# Tuning a helical minibinder against a Schistosoma protein

The starting design is an 89-residue minibinder whose three helices lie against a largely helical target, a Remorin_C domain-containing protein from Schistosoma.

Target sequence: MEDNWKGIKEPLTSTCQEVLGLKKHHHKEWISMKTLDKIKERKNKKAAINNSRTRAEKIQAQAEYIEANKQVKKSIRADKKKYMEELATTVEKAAREGNM

Starting design: DDDLDEFLDLLRELLEVIKKRSMLKELGKELTELAGAMREYIRIDDDGSASPKERREAFRRFMEAAANVATKAAKIIKKKAAKAMASSQ

Folding the sequences together gives this model.
Amino acid sequence: MEDNWKGIKEPLTSTCQEVLGLKKHHHKEWISMKTLDKIKERKNKKAAINNSRTRAEKIQAQAEYIEANKQVKKSIRADKKKYMEELATTVEKAAREGNM
Amino acid sequence: DDDLDEFLDLLRELLEVIKKRSMLKELGKELTELAGAMREYIRIDDDGSASPKERREAFRRFMEAAANVATKAAKIIKKKAAKAMASSQ
């Protein structure tokens, strides 16, 4: 599977390079502000682990970090699904226009 | 993962190229096949009972359909460029 991906990737890259040029650095513009907020919350929970004064406080902080991390991953997955659905709609529209 | 993200960004760029170059009519069949493969991948990816093998195969078919569009688009671009140069000389 992954070996086949590299053979498929080259035609995509070549086409983009010949016409528009590929951006070597790409921001993940599909990540929502809601997800960025959750990433910040996760960072704060991680810092709380290092600032804990007792073993009981550290265990609680670790549990909160684990939960915050799960929420970040869930939120990123939702953002990516939305991006994929928007791209699929774009392809479908292009296909309809191409067959007119 | 990072491979999926990169692929989706490349697909977006490819679609922009196709529209900018007015190539939609020449690619209608390939775009229809890509749309179907993409929707199938989205369905499988959202299916909690799909096996890892099924997910990899759906993704492979999606990527293959996109590559077919890209390959034909590149051939059309090269053909038009060669024709334009011959006409201007």
């Amino acid at each position: 599977m992954e070996d086949n991906w590299k053979g498929i990737k080259e035609p995509l890259t070549s086409t983009c390079q010949e016409v528009l040029g590929l951006k070597k650095h790409h921001h993940k513009e599909w990540i929502s502000m809601k997800t960025l907020d959750k990433i910040k919350e996760r960072k704060n929970k991680k810092a709380a682990i290092n600032n804990s004064r007792t073993r009981a406080e550290k265990i609680q902080a670790q549990a909160e970090y684990i939960e915050a991390n799960k929420q970040v991953k869930k939120s990123i997955r939702a953002d990516k699904k939305k991006y994929m659905e928007e791209l699929a709609t774009t392809v479908e529209k292009a296909a309809r226009e191409g067959n007119m | 993962d990072d491979d999926l993200d990169e692929f989706l960004d490349l697909l977006r760029e490819l679609l922009e190229v196709i529209k900018k170059r007015s190539m939609l009519k020449e690619l209608g069949k390939e775009l229809t096949e890509l749309a179907g493969a993409m929707r199938e991948y989205i369905r499988i990816d959202d299916d909690g009972s799909a096996s890892p093998k099924e997910r990899r195969e759906a993704f492979r078919r999606f990527m293959e359909a996109a590559a077919n569009v890209a390959t034909k688009a590149a051939k059309i671009i090269k053909k038009k460029a060669a024709k334009a140069m011959a006409s201007s000389q």

Binder residues L8, L15, L31, L34 and M38 cover a mostly hydrophobic stripe running from target Y83 to A95, while the binder's F7 and M63 meet a second patch at target W5, I8 and L12. Salt bridges flank these surfaces. Every structure here is a prediction, and effects on binding are judged from the computed interfaces, not measured.

## 1. What does R39->D/A66->Y do?

Predicted binding is unchanged. On binder helix 2, R39 forms a salt bridge with target E92 and a hydrogen bond with target T89, and the short, acidic aspartate loses both. On helix 3, Y66 only grazes target L22. The contacts don't explain why the losses are tolerated. The starting design remains the current lead.

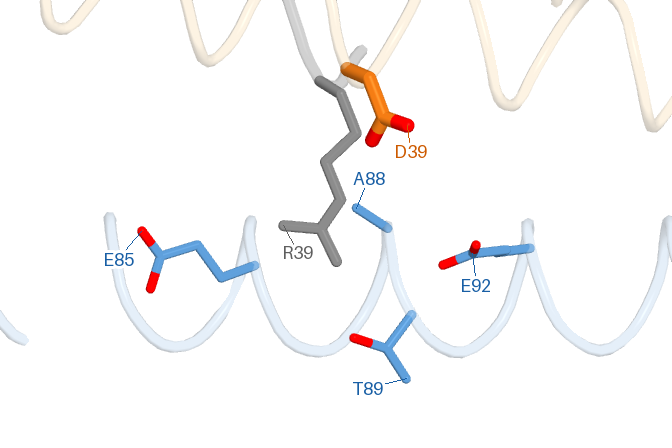
R39->D beside target E85, A88, T89 and E92, with the old side chain gray, the new one orange and target residues blue. Each close-up shows one of several predicted models, with close polar atoms joined by dashes; the text counts only contacts that most of the models share.

## 2. How does R21->Q/K78->H fare?

It performs about like the current lead in silico. Neither original residue has a steady partner, whereas Q21 rests against target V19 and H78 hydrogen-bonds to target E18. Added contacts alone don't guarantee a better prediction.

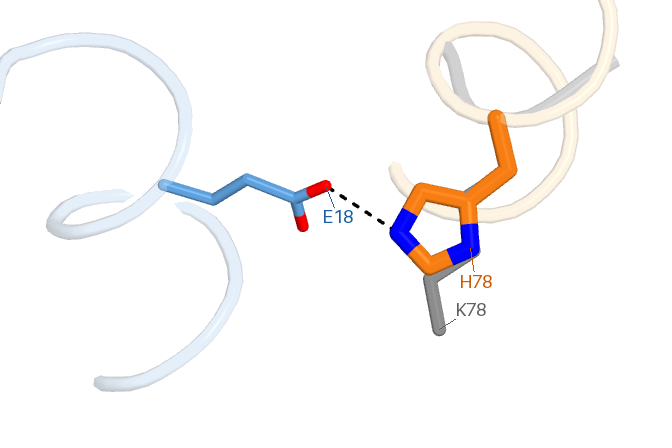
K78->H shown with target E18.

## 3. What comes of D9->H/L24->Y?

Predicted affinity holds steady. Histidine gives up the hydrogen bond from binder D9 to target Y83, suggesting that this bond is dispensable. Y24 covers target A94 and E97 just as leucine does, so its larger ring finds no new partner.

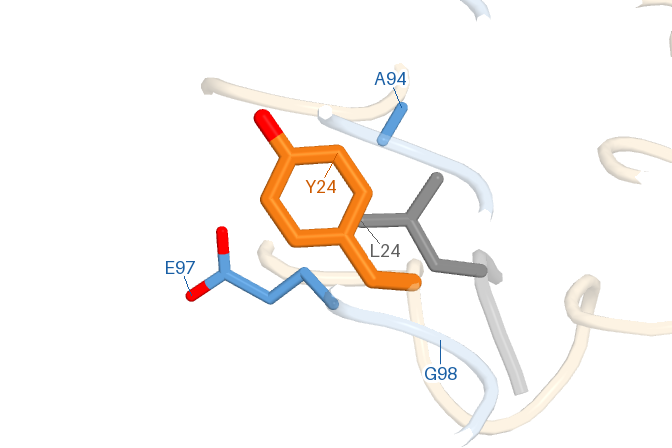
L24->Y near target A94, E97 and G98.

## 4. Does L4->M/R60->H make a difference?

Modelled binding stays level. Binder position 4 only skims target M84 with either side chain. On helix 3, H60 keeps arginine's contact with target N4 and adds target I8, while the binder's F7 loses touch with target W5.

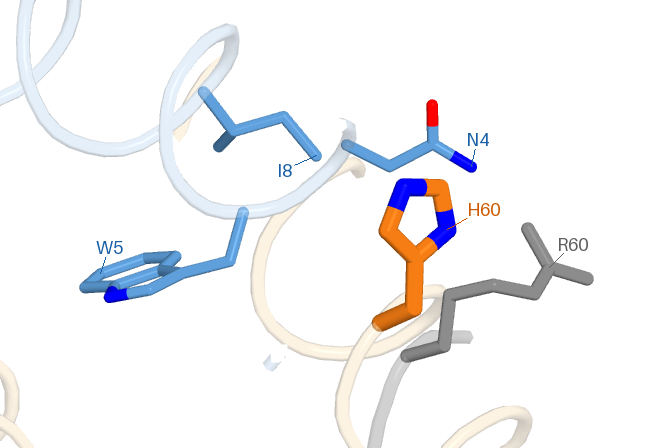
R60->H alongside target N4, W5 and I8.

## 5. What happens with L15->S/L31->M?

Predicted affinity falls. On helix 1, L15 sits against target V91, but the small, polar serine only brushes target L87. M31 keeps target A95 and trades target A94 for V91. Stripping hydrophobic cover from the stripe is a likely cause, though neither swap is tested alone.

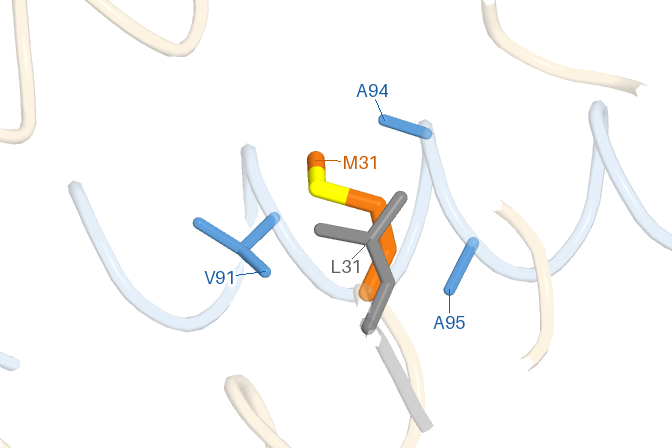
L31->M with target V91, A94 and A95.

## 6. How does E64->N/K78->E compare?

There is no clear change in predicted binding. Both helix 3 positions are peripheral here: residue 64 grazes target I8 before and after, and residue 78 has no steady partner with either charge.

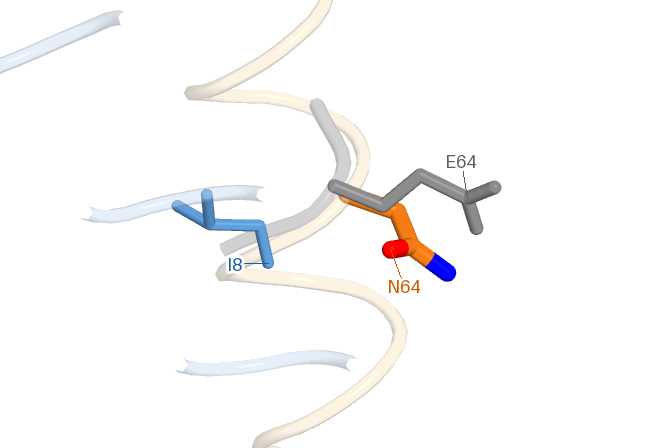
E64->N next to target I8.

## 7. What is the effect of L10->V/R60->M?

The variant matches the current lead in silico. V10 settles against target L12 and C16, where leucine makes only glancing contacts. M60 keeps target N4 and adds target I8, as histidine does in variant 4, so a positive charge seems unnecessary there.

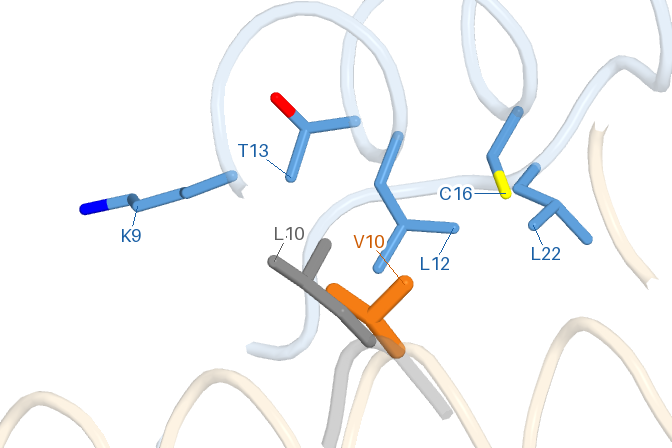
L10->V among target K9, L12, T13, C16 and L22.

## 8. Where does L24->K/A74->R take the design?

Predicted affinity rises. K24, on helix 2, preserves leucine's packing against target A94 and E97 and adds a salt bridge to the latter. On helix 3, A74 hardly reaches target T15, while the longer R74 lies along target E18 and pairs with its charge.

Both new side chains offer a hydrocarbon stem and a positive tip, which plausibly suits these acidic spots, though their shares of the gain are unknown. Both carry forward into the current lead.

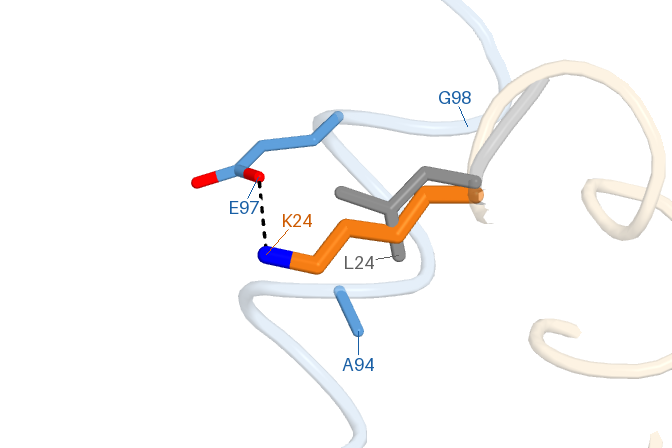
L24->K beside target A94, E97 and G98.

## 9. What does K24->R/A66->M change?

Predicted binding is unchanged. R24 retains the salt bridge to target E97, suggesting that either basic residue serves. M66 leans on target L12, which alanine only skims, but the binder's L8 loses its contact with target L87.

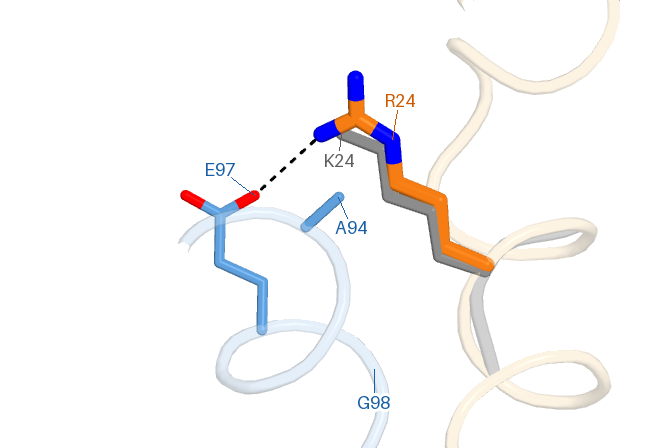
K24->R with target A94, E97 and G98.

## 10. How does F7->Y/L15->K turn out?

This variant is predicted to bind more weakly. Y7 keeps target W5 but loses target L12, and K15 lies against target L87 and T90 instead of T90 and V91. The binder also shifts position, and its D5 no longer pairs with target K28. A hydroxyl and a charge may both sit poorly on these greasy surfaces. As in variant 5, replacing L15 accompanies a setback.

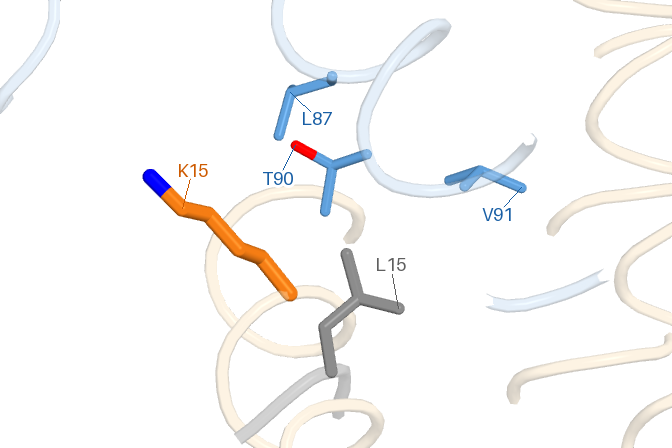
L15->K near target L87, T90 and V91.

## 11. Does D1->K/L10->I matter?

Computed affinity stays about the same. I10 keeps leucine's contacts with target W5 and L12 and adds target K9 and T13. At the binder's tip, D1 grazes target K80, whereas K1 puts a positive charge near target K28. Extra packing and repulsion may offset each other.

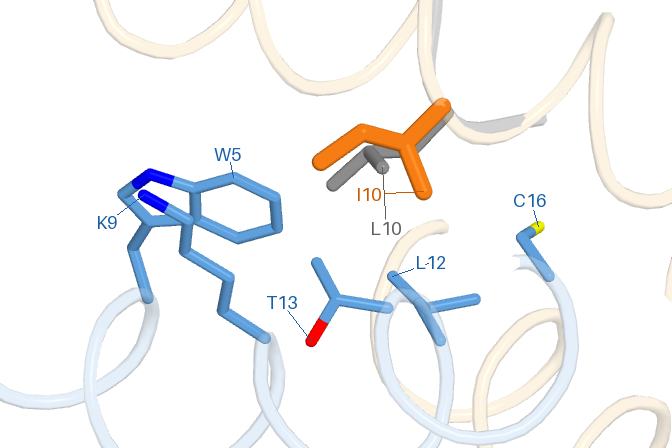
L10->I among target W5, K9, L12, T13 and C16.

## 12. What follows from L4->K/L10->P?

The variant underperforms in silico. K4 loses leucine's faint contacts with target K80 and M84, and P10 touches target C16 in place of W5 and L12. Proline lacks the backbone hydrogen that helices rely on. Since valine and isoleucine are tolerated here, distortion of helix 1 is a reasonable suspect, although K4 may contribute.

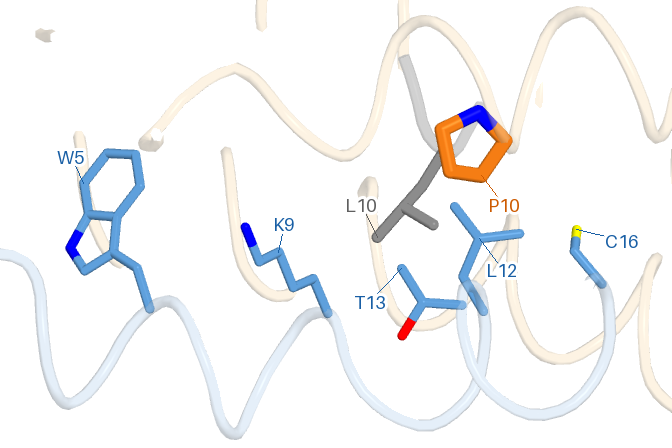
L10->P with target W5, K9, L12, T13 and C16.

## 13. How does the design respond to F7->L/K25->H?

Predicted affinity is level with the current lead. L7 keeps target W5 and loses target L12, just as tyrosine does, which points suspicion toward K15 in variant 10. On helix 2, H25 replaces lysine's glancing contacts with a hydrogen bond to the backbone of target E97.

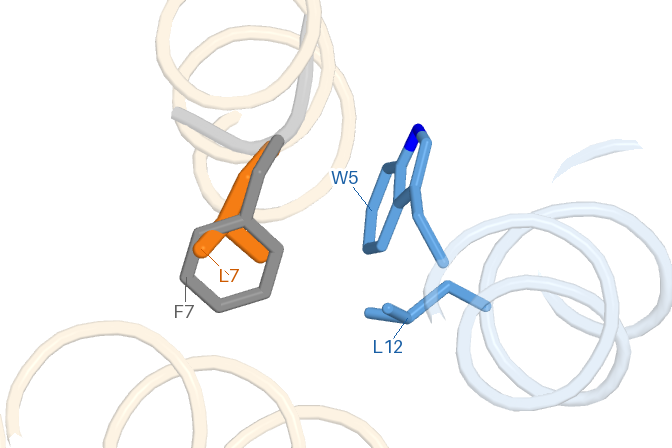
F7->L beside target W5 and L12.

## 14. What about R12->K/R74->L?

Modelled binding holds. K12 still lies against target Y83 and L87 but lacks arginine's salt bridge to target E29. L74 touches target T15 and E18 with no charge to pair. The salt bridge from binder position 74 therefore looks optional, and simply reaching the surface may be enough.

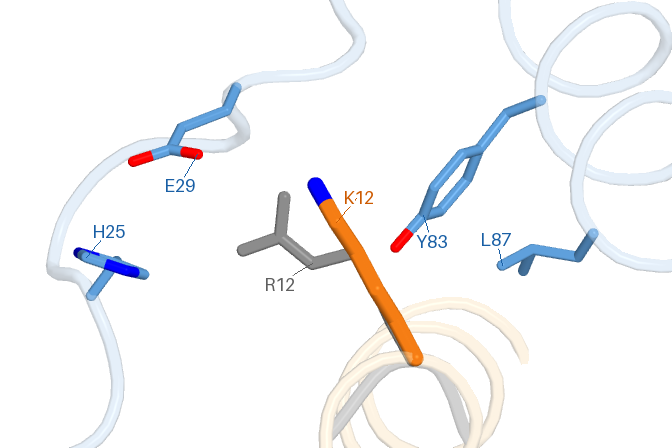
R12->K near target H25, E29, Y83 and L87.

## 15. What does D45->E/K78->R bring?

It leaves predicted binding unchanged. E45 loses aspartate's light touch on target M84. R78 forms a salt bridge with target E18, which lysine only grazes, but the binder's R74 gives up that same partner and meets target S14. In effect, one bridge replaces another.

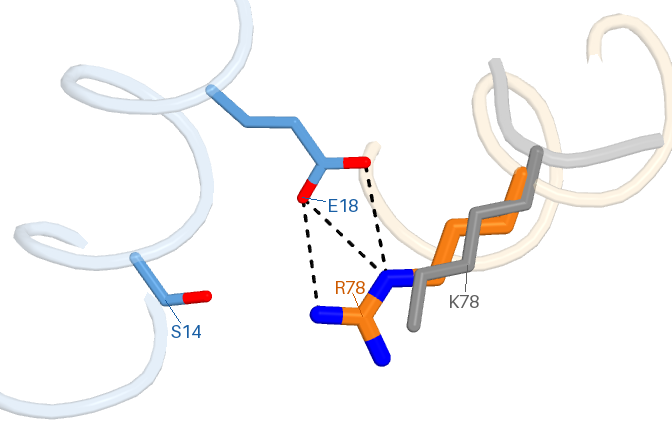
K78->R alongside target S14 and E18.

## 16. How does L31->V/E64->D perform?

The variant ties with the current lead in silico. V31 reaches target A94 and A95 as leucine does, so a smaller hydrophobic residue appears adequate. D64, shorter than glutamate, loosens the contact with target I8 at no evident cost.

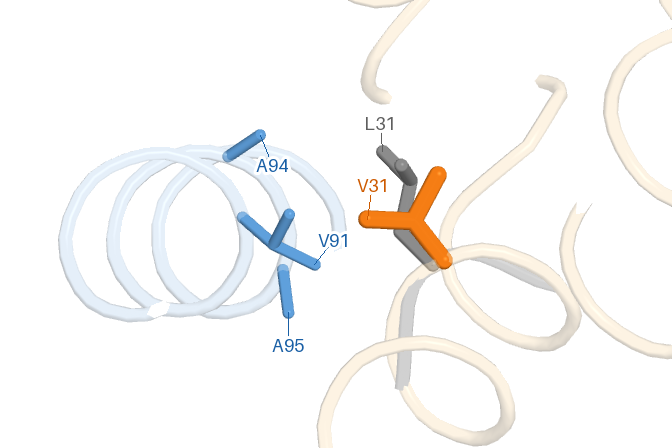
L31->V next to target V91, A94 and A95.

## 17. Does R12->Y/I42->E move the prediction?

Predicted affinity stays put. Y12 keeps target L87 but loses arginine's contacts with target E29 and Y83. E42 preserves isoleucine's packing against target M84 and hydrogen-bonds to the backbone of target E85, while sitting near that residue's negative charge. Those last two effects may cancel.

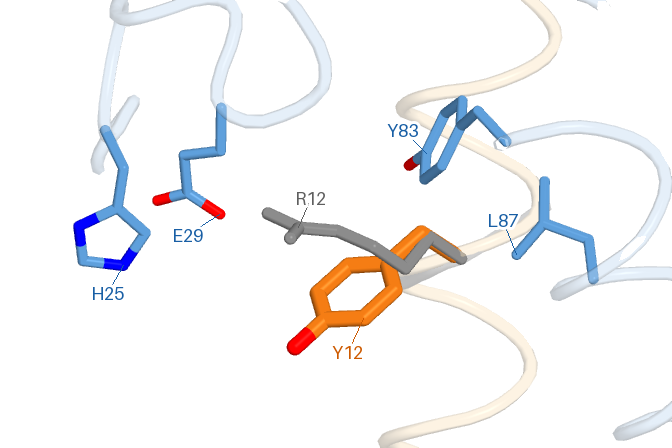
R12->Y with target H25, E29, Y83 and L87.

## 18. What results from E13->D/Y41->F?

Predicted binding is improved. On helix 1, D13 stays against target C16 and L20 and exchanges glutamate's hydrogen bond to target H25 for a salt bridge with target K23. Nearby, the binder's E16 gains contact with target L20. On helix 2, F41 sheds a hydroxyl and only skims target M84, where tyrosine makes firmer contact.

The new charge pair is an appealing explanation, but the swaps are not tested separately. Both join the current lead.

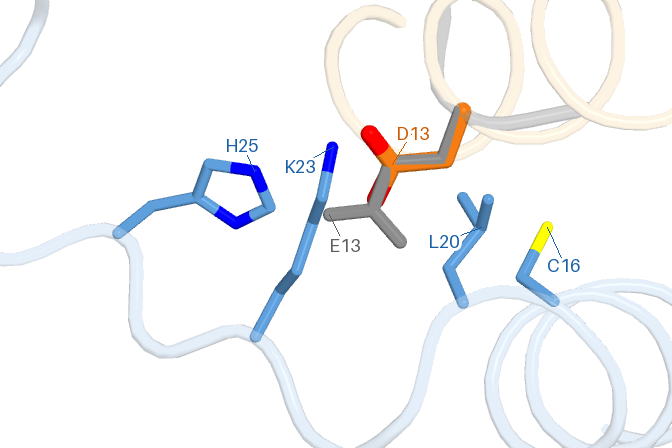
E13->D among target C16, L20, K23 and H25.

## 19. How does G28->A/E64->Q play out?

Predicted binding is essentially unchanged. G28 makes a backbone hydrogen bond to target N99, whereas alanine rests against target G98 and N99, apparently an even trade. Q64 has a lighter touch on target I8 than glutamate does. Neither swap is kept.

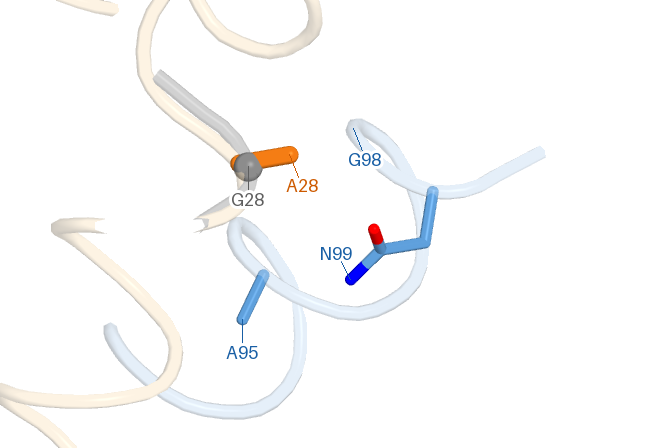
G28->A beside target A95, G98 and N99.

## What does this target want from a binder?

The best design overall is variant 18, carrying E13->D/L24->K/Y41->F/A74->R. It outperforms the start in silico, and its interface is modelled with confidence.

Final design: DDDLDEFLDLLRDLLEVIKKRSMKKELGKELTELAGAMREFIRIDDDGSASPKERREAFRRFMEAAANVATKARKIIKKKAAKAMASSQ

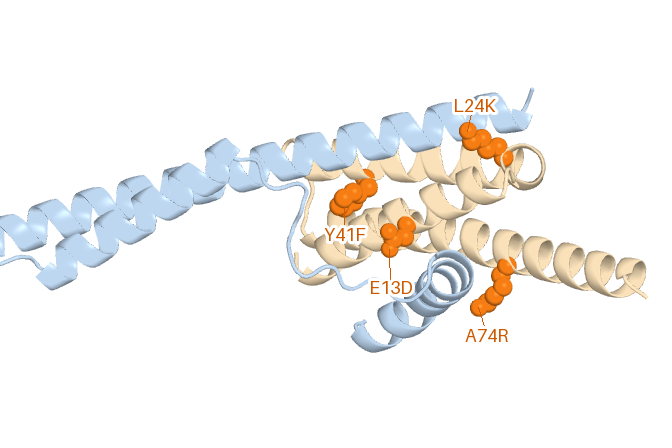
The final complex, with the target pale blue, the binder pale orange and side chains that differ from the start as orange spheres.

The predictions favor a hydrophobic core. Binder L8, L15, L31, L34 and M38 cover the target stripe around M84, L87, V91 and A94, while binder F7, L10, L14 and M63 cover target W5, I8 and L12. Binder positions 7, 10 and 31 accept the aliphatic alternatives leucine, valine or isoleucine where tried. The case for positions 8, 14, 34, 38 and 63 rests on modelled contacts alone.

Around that core, the predictions favor complementary charges: lysine or arginine at binder position 24 facing target E97, and aspartate at 13 facing target K23, the latter tested only together with F41. Binder position 74 seems to need reach more than a particular charge pair. Leucine is tolerated there, and in the final model R74 engages target E10 and S14 instead of E18.

The swaps to avoid, each seen alongside a second change, are serine or lysine in place of binder L15 and proline at position 10 in helix 1. Those tried at binder positions 60, 64 and 78 leave predicted affinity about where it is, even when they add contacts.